Substitutions in an antibody Fv against a bacterial DUF1330 protein

The site on this bacterial DUF1330 domain-containing protein posed a problem of mixed chemistry. Its helices present alanine, proline, leucine and valine, which offer little side-chain hydrogen bonding, among polar and acidic residues that are costly to bury without a partner. All structures and changes in binding described here were computed, and none was measured.

Target: MASAYIVFVRERSVDGDALAHYSALVPPTFAGRNVNFHVAYGRQEVLEGPKADGVVVLEFESWDEARRWYDSPEYQAAIPVRQGGATFRAILVEGTA

Starting Fv: VH: QVQLLESGAELARPGASVKLSCKASGYNFPIYAMQWVRQRPGQGLEWIGAIVPLQGMSRYSQKFKGKATLTADTSSSTASMQLSSLASEDSAVYYCARQDLGLDYWGQGTSVTVSS VL: DIQMTQSPSSLSASLGGKVTITCKANQDILNLLAWYQHKPGKGPRLLIYYASRLGSGISSRFSGSGSGRDYSFSISNLEPEDAATYYCLQFFSSPYTFGGGTKLEIK

A model of the two together, with the target as the first chain:
């Protein structure tokens, strides 16, 4: 079963306290799930395209596990807090194997 | 198992500062936020602020801005709160608590007494 | 700031009975609400999280319900050790805010 990834691109931060609050809400949403962080706001450079001020790349066991996490009541409750802090693109993609 | 061990009771004079500590064990300390809560005598629970140790990000209730300073040392799994310019109204029991889908594990509390 | 109105402020009940405590938020808090038991000399104990889910190791005599702005907490089959002060907490918005507390006495 191919892994799946969710890529979060933070395009514009507007409220640092909201982002800090979001950061407190998120780790518990991974409880009991096999989630690997490959990128979490590390050093970045935009080579082409619109500005971004943060990137997160999460790996899940499968597309369905990624959907279950994103759709979980716990994560869904955190989304308004995230959106109050910044604009994001969140993209679910299938891995190559 | 998760444990939060708070530092011992403090007796201080008005105008002094104290630093309270909360030693965490049994979980991945850097990624879970640590909350700070107080209870003044005869009063309910009051949120002071929080820190996410991994990112060093802190938040404060407006009432405690300038009064409390939150820090975390990931190498020792210790969260700390410094209270400055102490006054009699700062006398309280101070708790640290880990945030999960609620504040699920709490320290035993640190009593701070400010007396002239 | 989100205000949490907790009722009643105090309550007296008999062993084996049932009590219900309410918290009302002044805006929707999306079930980011927890209930705590607090006894003198100890740290608070998590009973209910995410409005209705039972904490680890917590008796099913404790329950929570509600959504939006209106939340309830109940204890059935009251036991002597249930004498304590109970608090709700919203953690949807900074600053986090507690209800005013409910002191429960067992007769």
């Amino acid at each position: 079963m191919a892994s799946a990834y969710i890529v979060f691109v933070r395009e514009r931060s507007v409220d640092g306290d909201a982002l800090a609050h979001y950061s407190a809400l998120v780790p518990p949403t991974f409880a009991g799930r096999n989630v690997n962080f490959h990128v979490a706001y590390g050093r970045q450079e935009v080579l082409e395209g619109p500005k971004a001020d943060g990137v997160v790349v999460l790996e899940f066991e499968s597309w369905d596990e990624a959907r279950r996490w994103y759709d979980s009541p716990e994560y869904q409750a955190a989304i308004p807090v995230r959106q109050g802090g910044a604009t994001f693109r969140a993209i679910l993609v299938e891995g190559t194997a | 198992q998760v444990q939060l061990l708070e530092s011992g009771a403090e007796l201080a004079r008005p105008g002094a500062s104290v630093k309270l500590s909360c030693k965490a064990s049994g979980y991945n300390f850097p990624i879970y936020a640590m909350q700070w809560v107080r209870q003044r005598p005869g009063q309910g629970l009051e949120w002071i602020g929080a820190i996410v140790p991994l990112q060093g990000m802190s938040r404060y209730s407006q009432k405690f801005k300038g009064k409390a300073t939150l820090t975390a040392d990931t190498s020792s799994s210790t969260a700390s709160m410094q209270l400055s310019s102490l006054a009699s109204e700062d006398s309280a029991v101070y708790y640290c608590a880990r945030q999960d889908l609620g504040l699920d594990y709490w320290g035993q509390g640190t009593s701070v007494t400010v007396s002239s | 700031d989100i205000q949490m109105t907790q009722s009643p402020s105090s309550l007296s009940a008999s062993l084996g009975g049932k009590v219900t405590i309410t918290c009302k938020a002044n805006q929707d808090i999306l079930n980011l609400l927890a209930w705590y038991q607090h006894k003198p000399g100890k740290g608070p104990r998590l009973l209910i999280y995410y409005a209705s889910r039972l904490g680890s190791g917590i008796s099913s005599r404790f329950s929570g319900s509600g959504s939006g702005r209106d939340y309830s907490f109940s204890i059935s089959n009251l036991e002597p050790e249930d004498a304590a002060t109970y608090y709700c907490l919203q953690f949807f918005s900074s600053p986090y805010t507690f209800g005013g507390g409910t002191k429960l006495e067992i007769k």

Residues were numbered sequentially along each chain, and binder residues are marked VH or VL. Each mutant was compared with the template, the best design up to that point.

(1) VH P30R left predicted affinity essentially unchanged. Neither proline nor arginine at this CDR-H1 position made steady contact with the target. New contacts elsewhere, with target Asp17, Pro27 and Glu74, brought no clear benefit, and the template was kept.

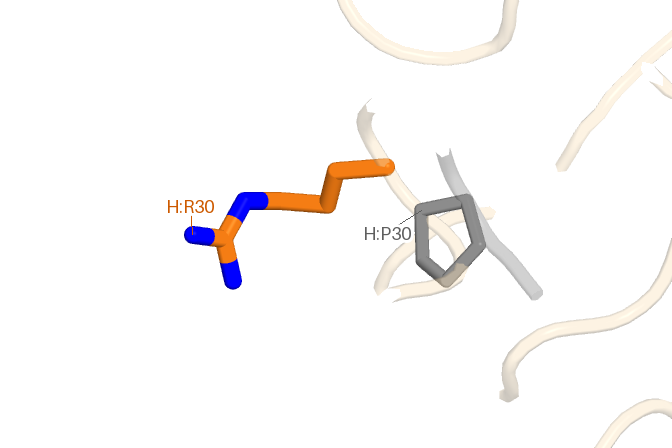
VH P30R, with no target residue near enough to draw; close-ups show the old side chain in gray, the new in orange and target residues in blue. Each close-up shows one of several predicted models, with close polar atoms joined by dashes; the text follows the consensus of the predictions, so the two can differ.

(2) VL L32N was predicted to weaken binding and was dropped. The CDR-L1 leucine had rested against target Leu25 and Ala77, whereas the mutant could not be placed reliably. A polar amide probably suited this nonpolar patch poorly.

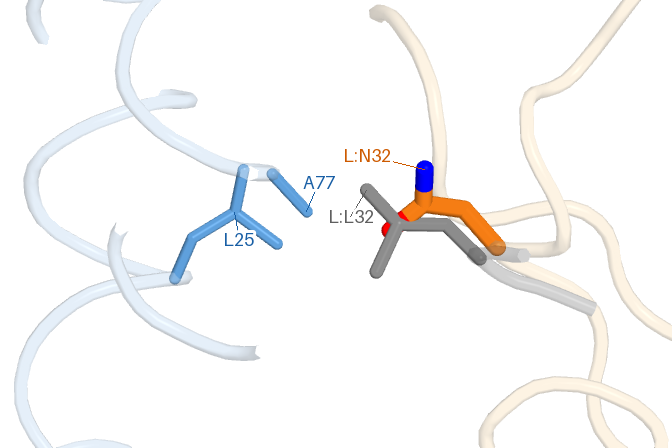
VL L32N beside target Leu25 and Ala77.

(3) VL L30M was expected to enhance affinity and entered the template. In CDR-L1, leucine had contacted target Ala77 and Pro80; methionine retained only Ala77, and VL Tyr96 lost its hydrogen bond to target His21. These contacts did not explain the gain.

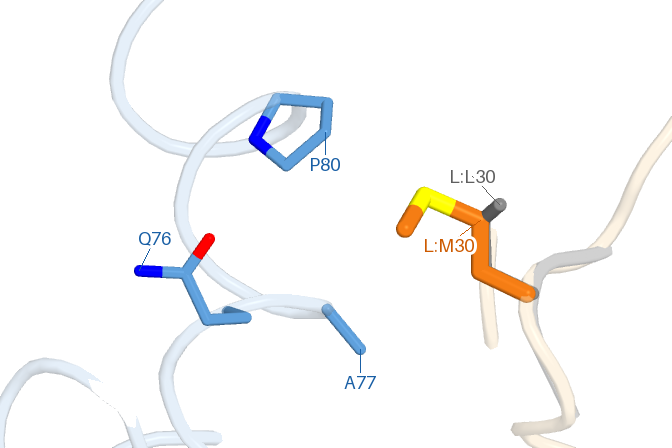
VL L30M with target Gln76, Ala77 and Pro80.

(4) With VH Q55L, predicted affinity stayed about level, and glutamine was retained. Its hydrogen bond from CDR-H2 to target Ser23 gave way to a faint leucine contact, suggesting that the bond contributed little net stability.

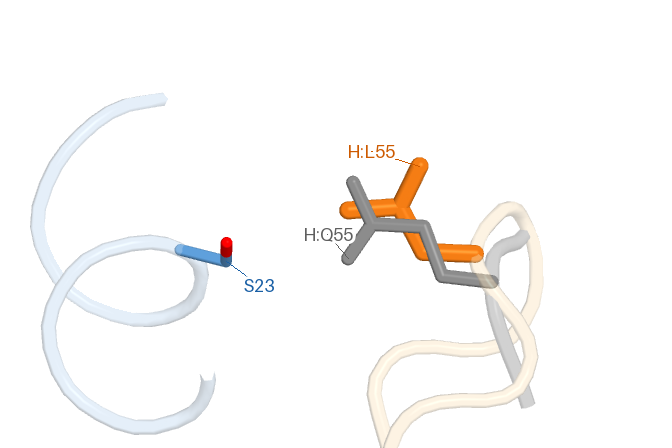
VH Q55L near target Ser23.

(5) VH Y32F made no appreciable difference to predicted binding and was not adopted. The CDR-H1 tyrosine had lain against target Pro28, while phenylalanine only grazed Pro27 and Pro28. Neither the hydroxyl nor the closer contact appeared essential.

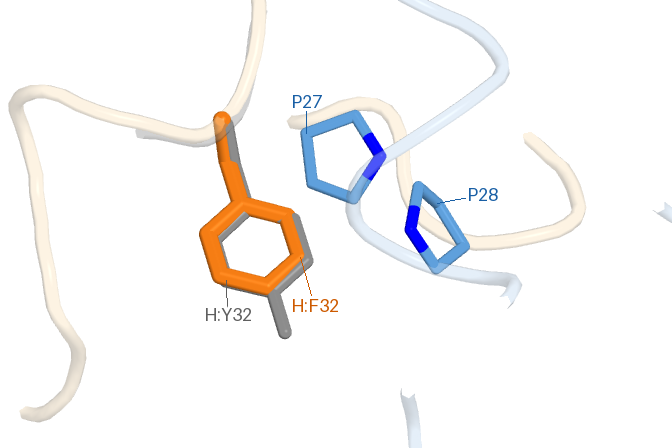
VH Y32F with target Pro27 and Pro28.

(6) Predicted affinity was far lower for VL F92L, which was rejected. The CDR-L3 phenylalanine had contacted target Pro80, and no dependable binding arrangement emerged with leucine. Aromatic faces pair well with proline rings, a fit that a smaller, branched side chain may not have reproduced.

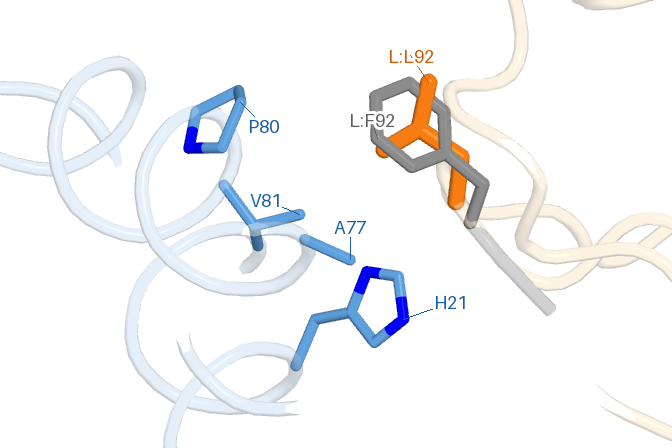
VL F92L among target His21, Ala77, Pro80 and Val81.

(7) VL S94Y was predicted to weaken binding greatly, so serine stayed. This small CDR-L3 residue had only brushed target His21, and the position of the mutant on the target was uncertain. There may have been too little room for a tyrosine ring.

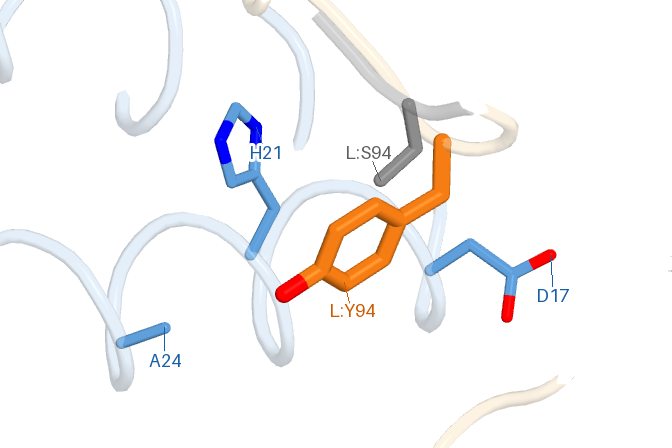
VL S94Y near target Asp17, His21 and Ala24.

(8) VH L101G gave a much higher predicted affinity and was carried forward. The CDR-H3 leucine had met target Pro28 and Glu74, whereas glycine scarcely reached Pro28. VL Tyr50 gained contact with Glu74 but lost its hydrogen bond to the target Pro73 backbone. VH Gln55 lost its bond to target Ser23, and VH Asp100 its close contact with Pro28. Removing leucine may have relieved crowding beside the acidic Glu74, or glycine may have let the loop settle differently.

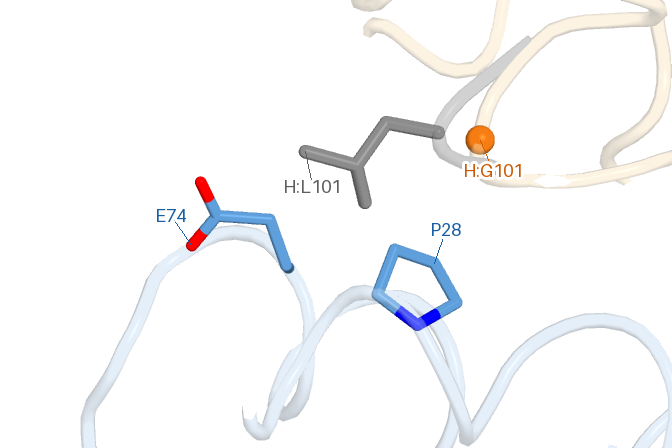
VH L101G with target Pro28 and Glu74.

(9) VH R59I was expected to reduce affinity and was discarded. In CDR-H2, arginine had spanned target Asp17 and His21, while isoleucine contacted Asp17 and Ala20. Although VL Tyr96 regained its hydrogen bond to His21, the shorter side chain no longer lay against that histidine, which may have accounted for the loss.

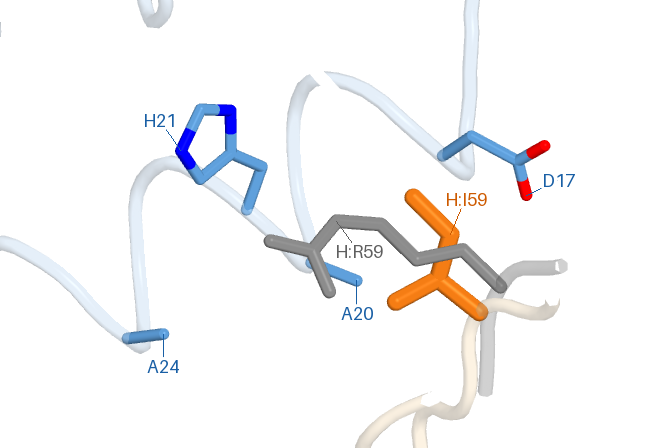
VH R59I facing target Asp17, Ala20, His21 and Ala24.

(10) For VH M57E, predicted affinity was lower, and the template stood. The CDR-H2 methionine had covered target Ala20, with which glutamate made only marginal contact. A carboxylate, which prefers water, was probably a poor match for the alanine methyl group.

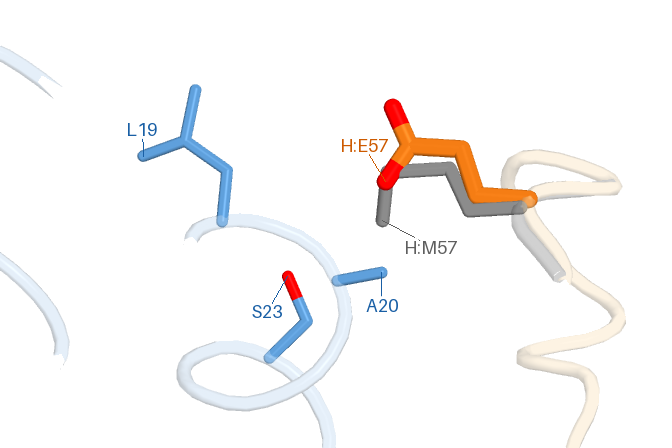
VH M57E near target Leu19, Ala20 and Ser23.

(11) VH G102D was predicted to weaken binding severely and was set aside. This CDR-H3 glycine had no persistent target contact, yet the mutant yielded no reliable complex. Direct contacts offered no explanation, although aspartate may have disturbed the loop's shape or introduced an unwelcome charge.

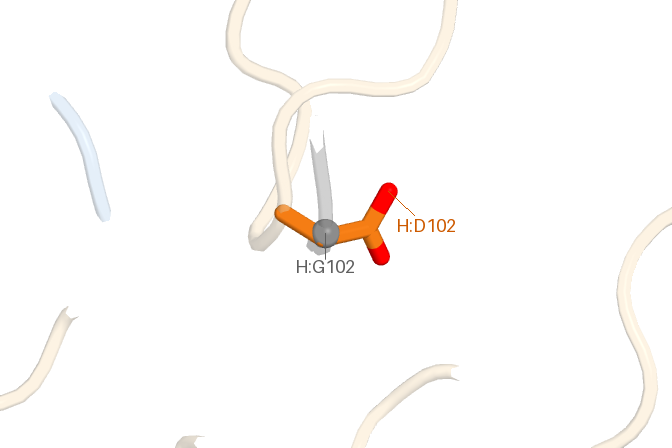
VH G102D, with no target residue within drawing range.

(12) Together, VH S58E and VL L32A were expected to reduce affinity sharply, and neither was kept. VH Ser58 in CDR-H2 had lightly touched target Asp17, and VL Leu32 had contacted target Leu25 and Ala77. The mutant could not be positioned with confidence. Repulsion between the acids and loss of nonpolar bulk were both plausible causes, but they could not be separated.

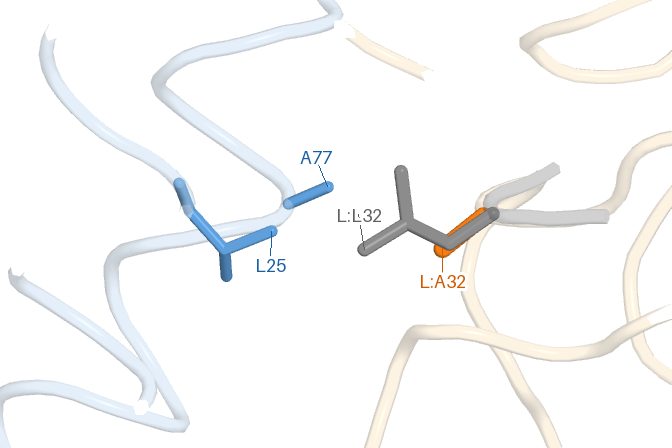
VL L32A beside target Leu25 and Ala77.

(13) VL F92M lowered predicted affinity substantially and was rejected. In this template, phenylalanine had loosely bordered target His21, Ala77, Pro80 and Val81. Methionine kept only the light contacts with His21 and Val81, and VL Leu32 lost contact with target Leu25. As with leucine here, hydrophobicity alone seemed insufficient, perhaps because the ring also supported neighboring residues.

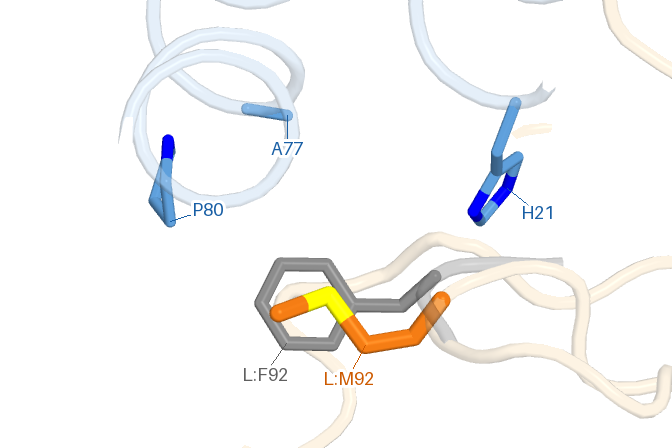
VL F92M with target His21, Ala77 and Pro80.

(14) The combination of VH R59Y and VL F92H was predicted to strengthen binding and became the template. Tyrosine preserved the arginine's contacts with target Asp17 and His21 and added Ala20 and Ala24. Histidine lightly touched target His21 and Val81 but lost Ala77 and Pro80. Elsewhere, framework VH Lys65 formed a salt bridge with Asp17, and VL Tyr96 recovered its hydrogen bond to His21. This mutant alone could not assign the gain to either substitution.

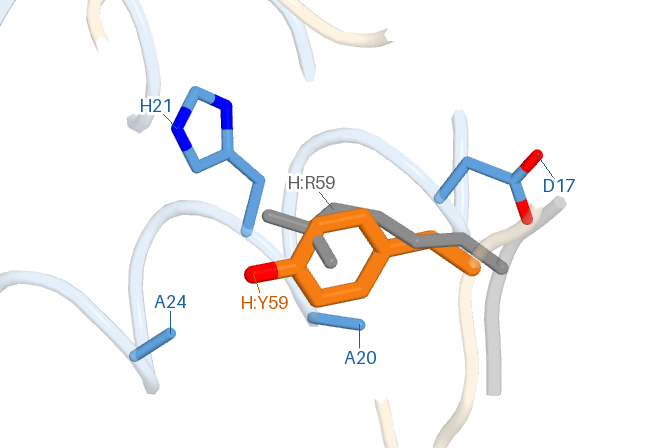
VH R59Y facing target Asp17, Ala20, His21 and Ala24.

(15) Predicted affinity was higher again with VL H92F, and this reversion was adopted. Histidine's slight contacts with target His21 and Val81 were replaced by a firmer one with Pro80, which probably favored the less polar ring. The mutant differed from the template preceding mutant 14 only by VH R59Y, showing that tyrosine was beneficial by itself, plausibly through broader coverage of the helix.

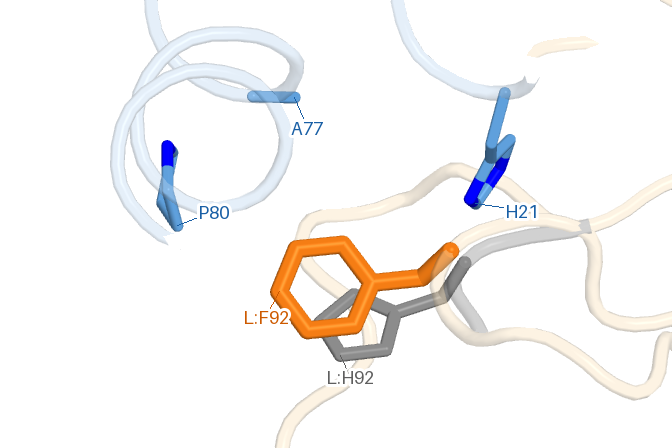
VL H92F with target His21, Ala77 and Pro80.

(16) VL R53K had little effect on predicted affinity, so arginine remained. Lysine at this CDR-L2 position preserved the salt bridge with target Glu74 but lacked arginine's additional packing against it. Either positive side chain appeared adequate.

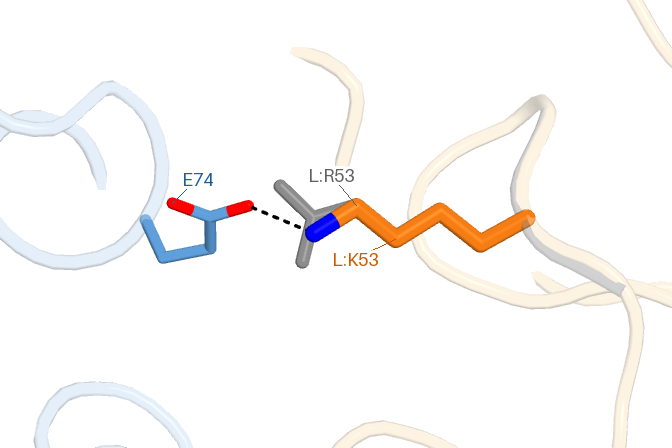
VL R53K beside target Glu74.

(17) VH D100L was expected to reduce affinity and was not retained. The CDR-H3 aspartate had only skimmed target Pro27 and Pro28, whereas leucine sat more closely against Pro28. The added contact did not explain the loss; aspartate may have helped to shape or solvate the loop.

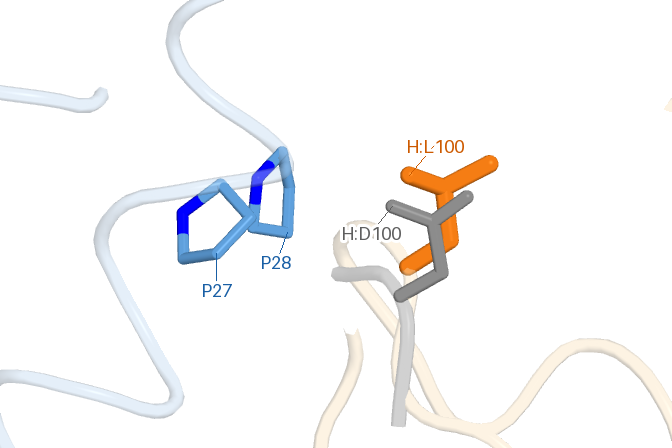
VH D100L near target Pro27 and Pro28.

The best design was mutant 15, which carried VH R59Y, VH L101G and VL L30M. Its interface was modelled with confidence, and its predicted affinity was far higher than that of the starting Fv.

Final Fv: VH: QVQLLESGAELARPGASVKLSCKASGYNFPIYAMQWVRQRPGQGLEWIGAIVPLQGMSYYSQKFKGKATLTADTSSSTASMQLSSLASEDSAVYYCARQDGGLDYWGQGTSVTVSS VL: DIQMTQSPSSLSASLGGKVTITCKANQDIMNLLAWYQHKPGKGPRLLIYYASRLGSGISSRFSGSGSGRDYSFSISNLEPEDAATYYCLQFFSSPYTFGGGTKLEIK

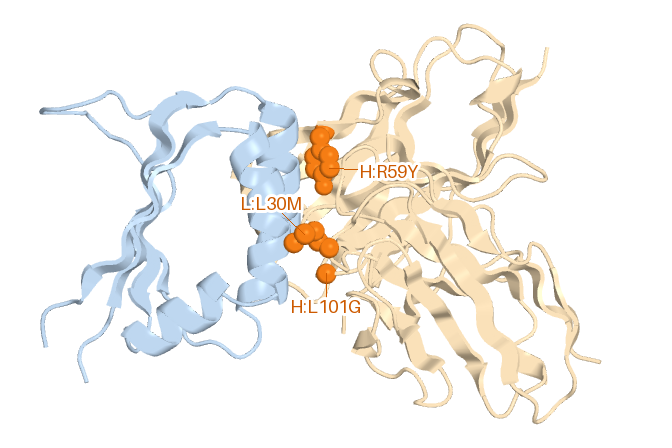
The final complex, with the target in pale blue, the binder in pale orange and side chains that differ from the start as orange spheres.

Overall, the predictions favored nonpolar and aromatic coverage of the helices, supported by a few polar pairings. Across target Asp17, Ala20, His21 and Ala24, they preferred tyrosine at VH 59, with methionine at VH 57 beside Leu19 and Ala20. Over target Leu25, Ala77 and Pro80, they preferred leucine at VL 32, methionine at VL 30 and phenylalanine at VL 92. Target His21 was hydrogen-bonded by VL Tyr96 and the VL Phe91 backbone, and Asp17 paired with VH Lys65, although these binder residues were never varied. Target Glu74 accepted arginine or lysine at VL 53, and VH 30, 32 and 55 tolerated the substitutions tried.

The predictions disfavored polar or charged groups at VL 32 and VH 57, nonaromatic replacements at VL 92, isoleucine at VH 59 and a bulky ring at VL 94. In CDR-H3, they favored aspartate at VH 100 and glycines at VH 101 and 102, and argued against leucine near target Pro28 despite the extra contact it made.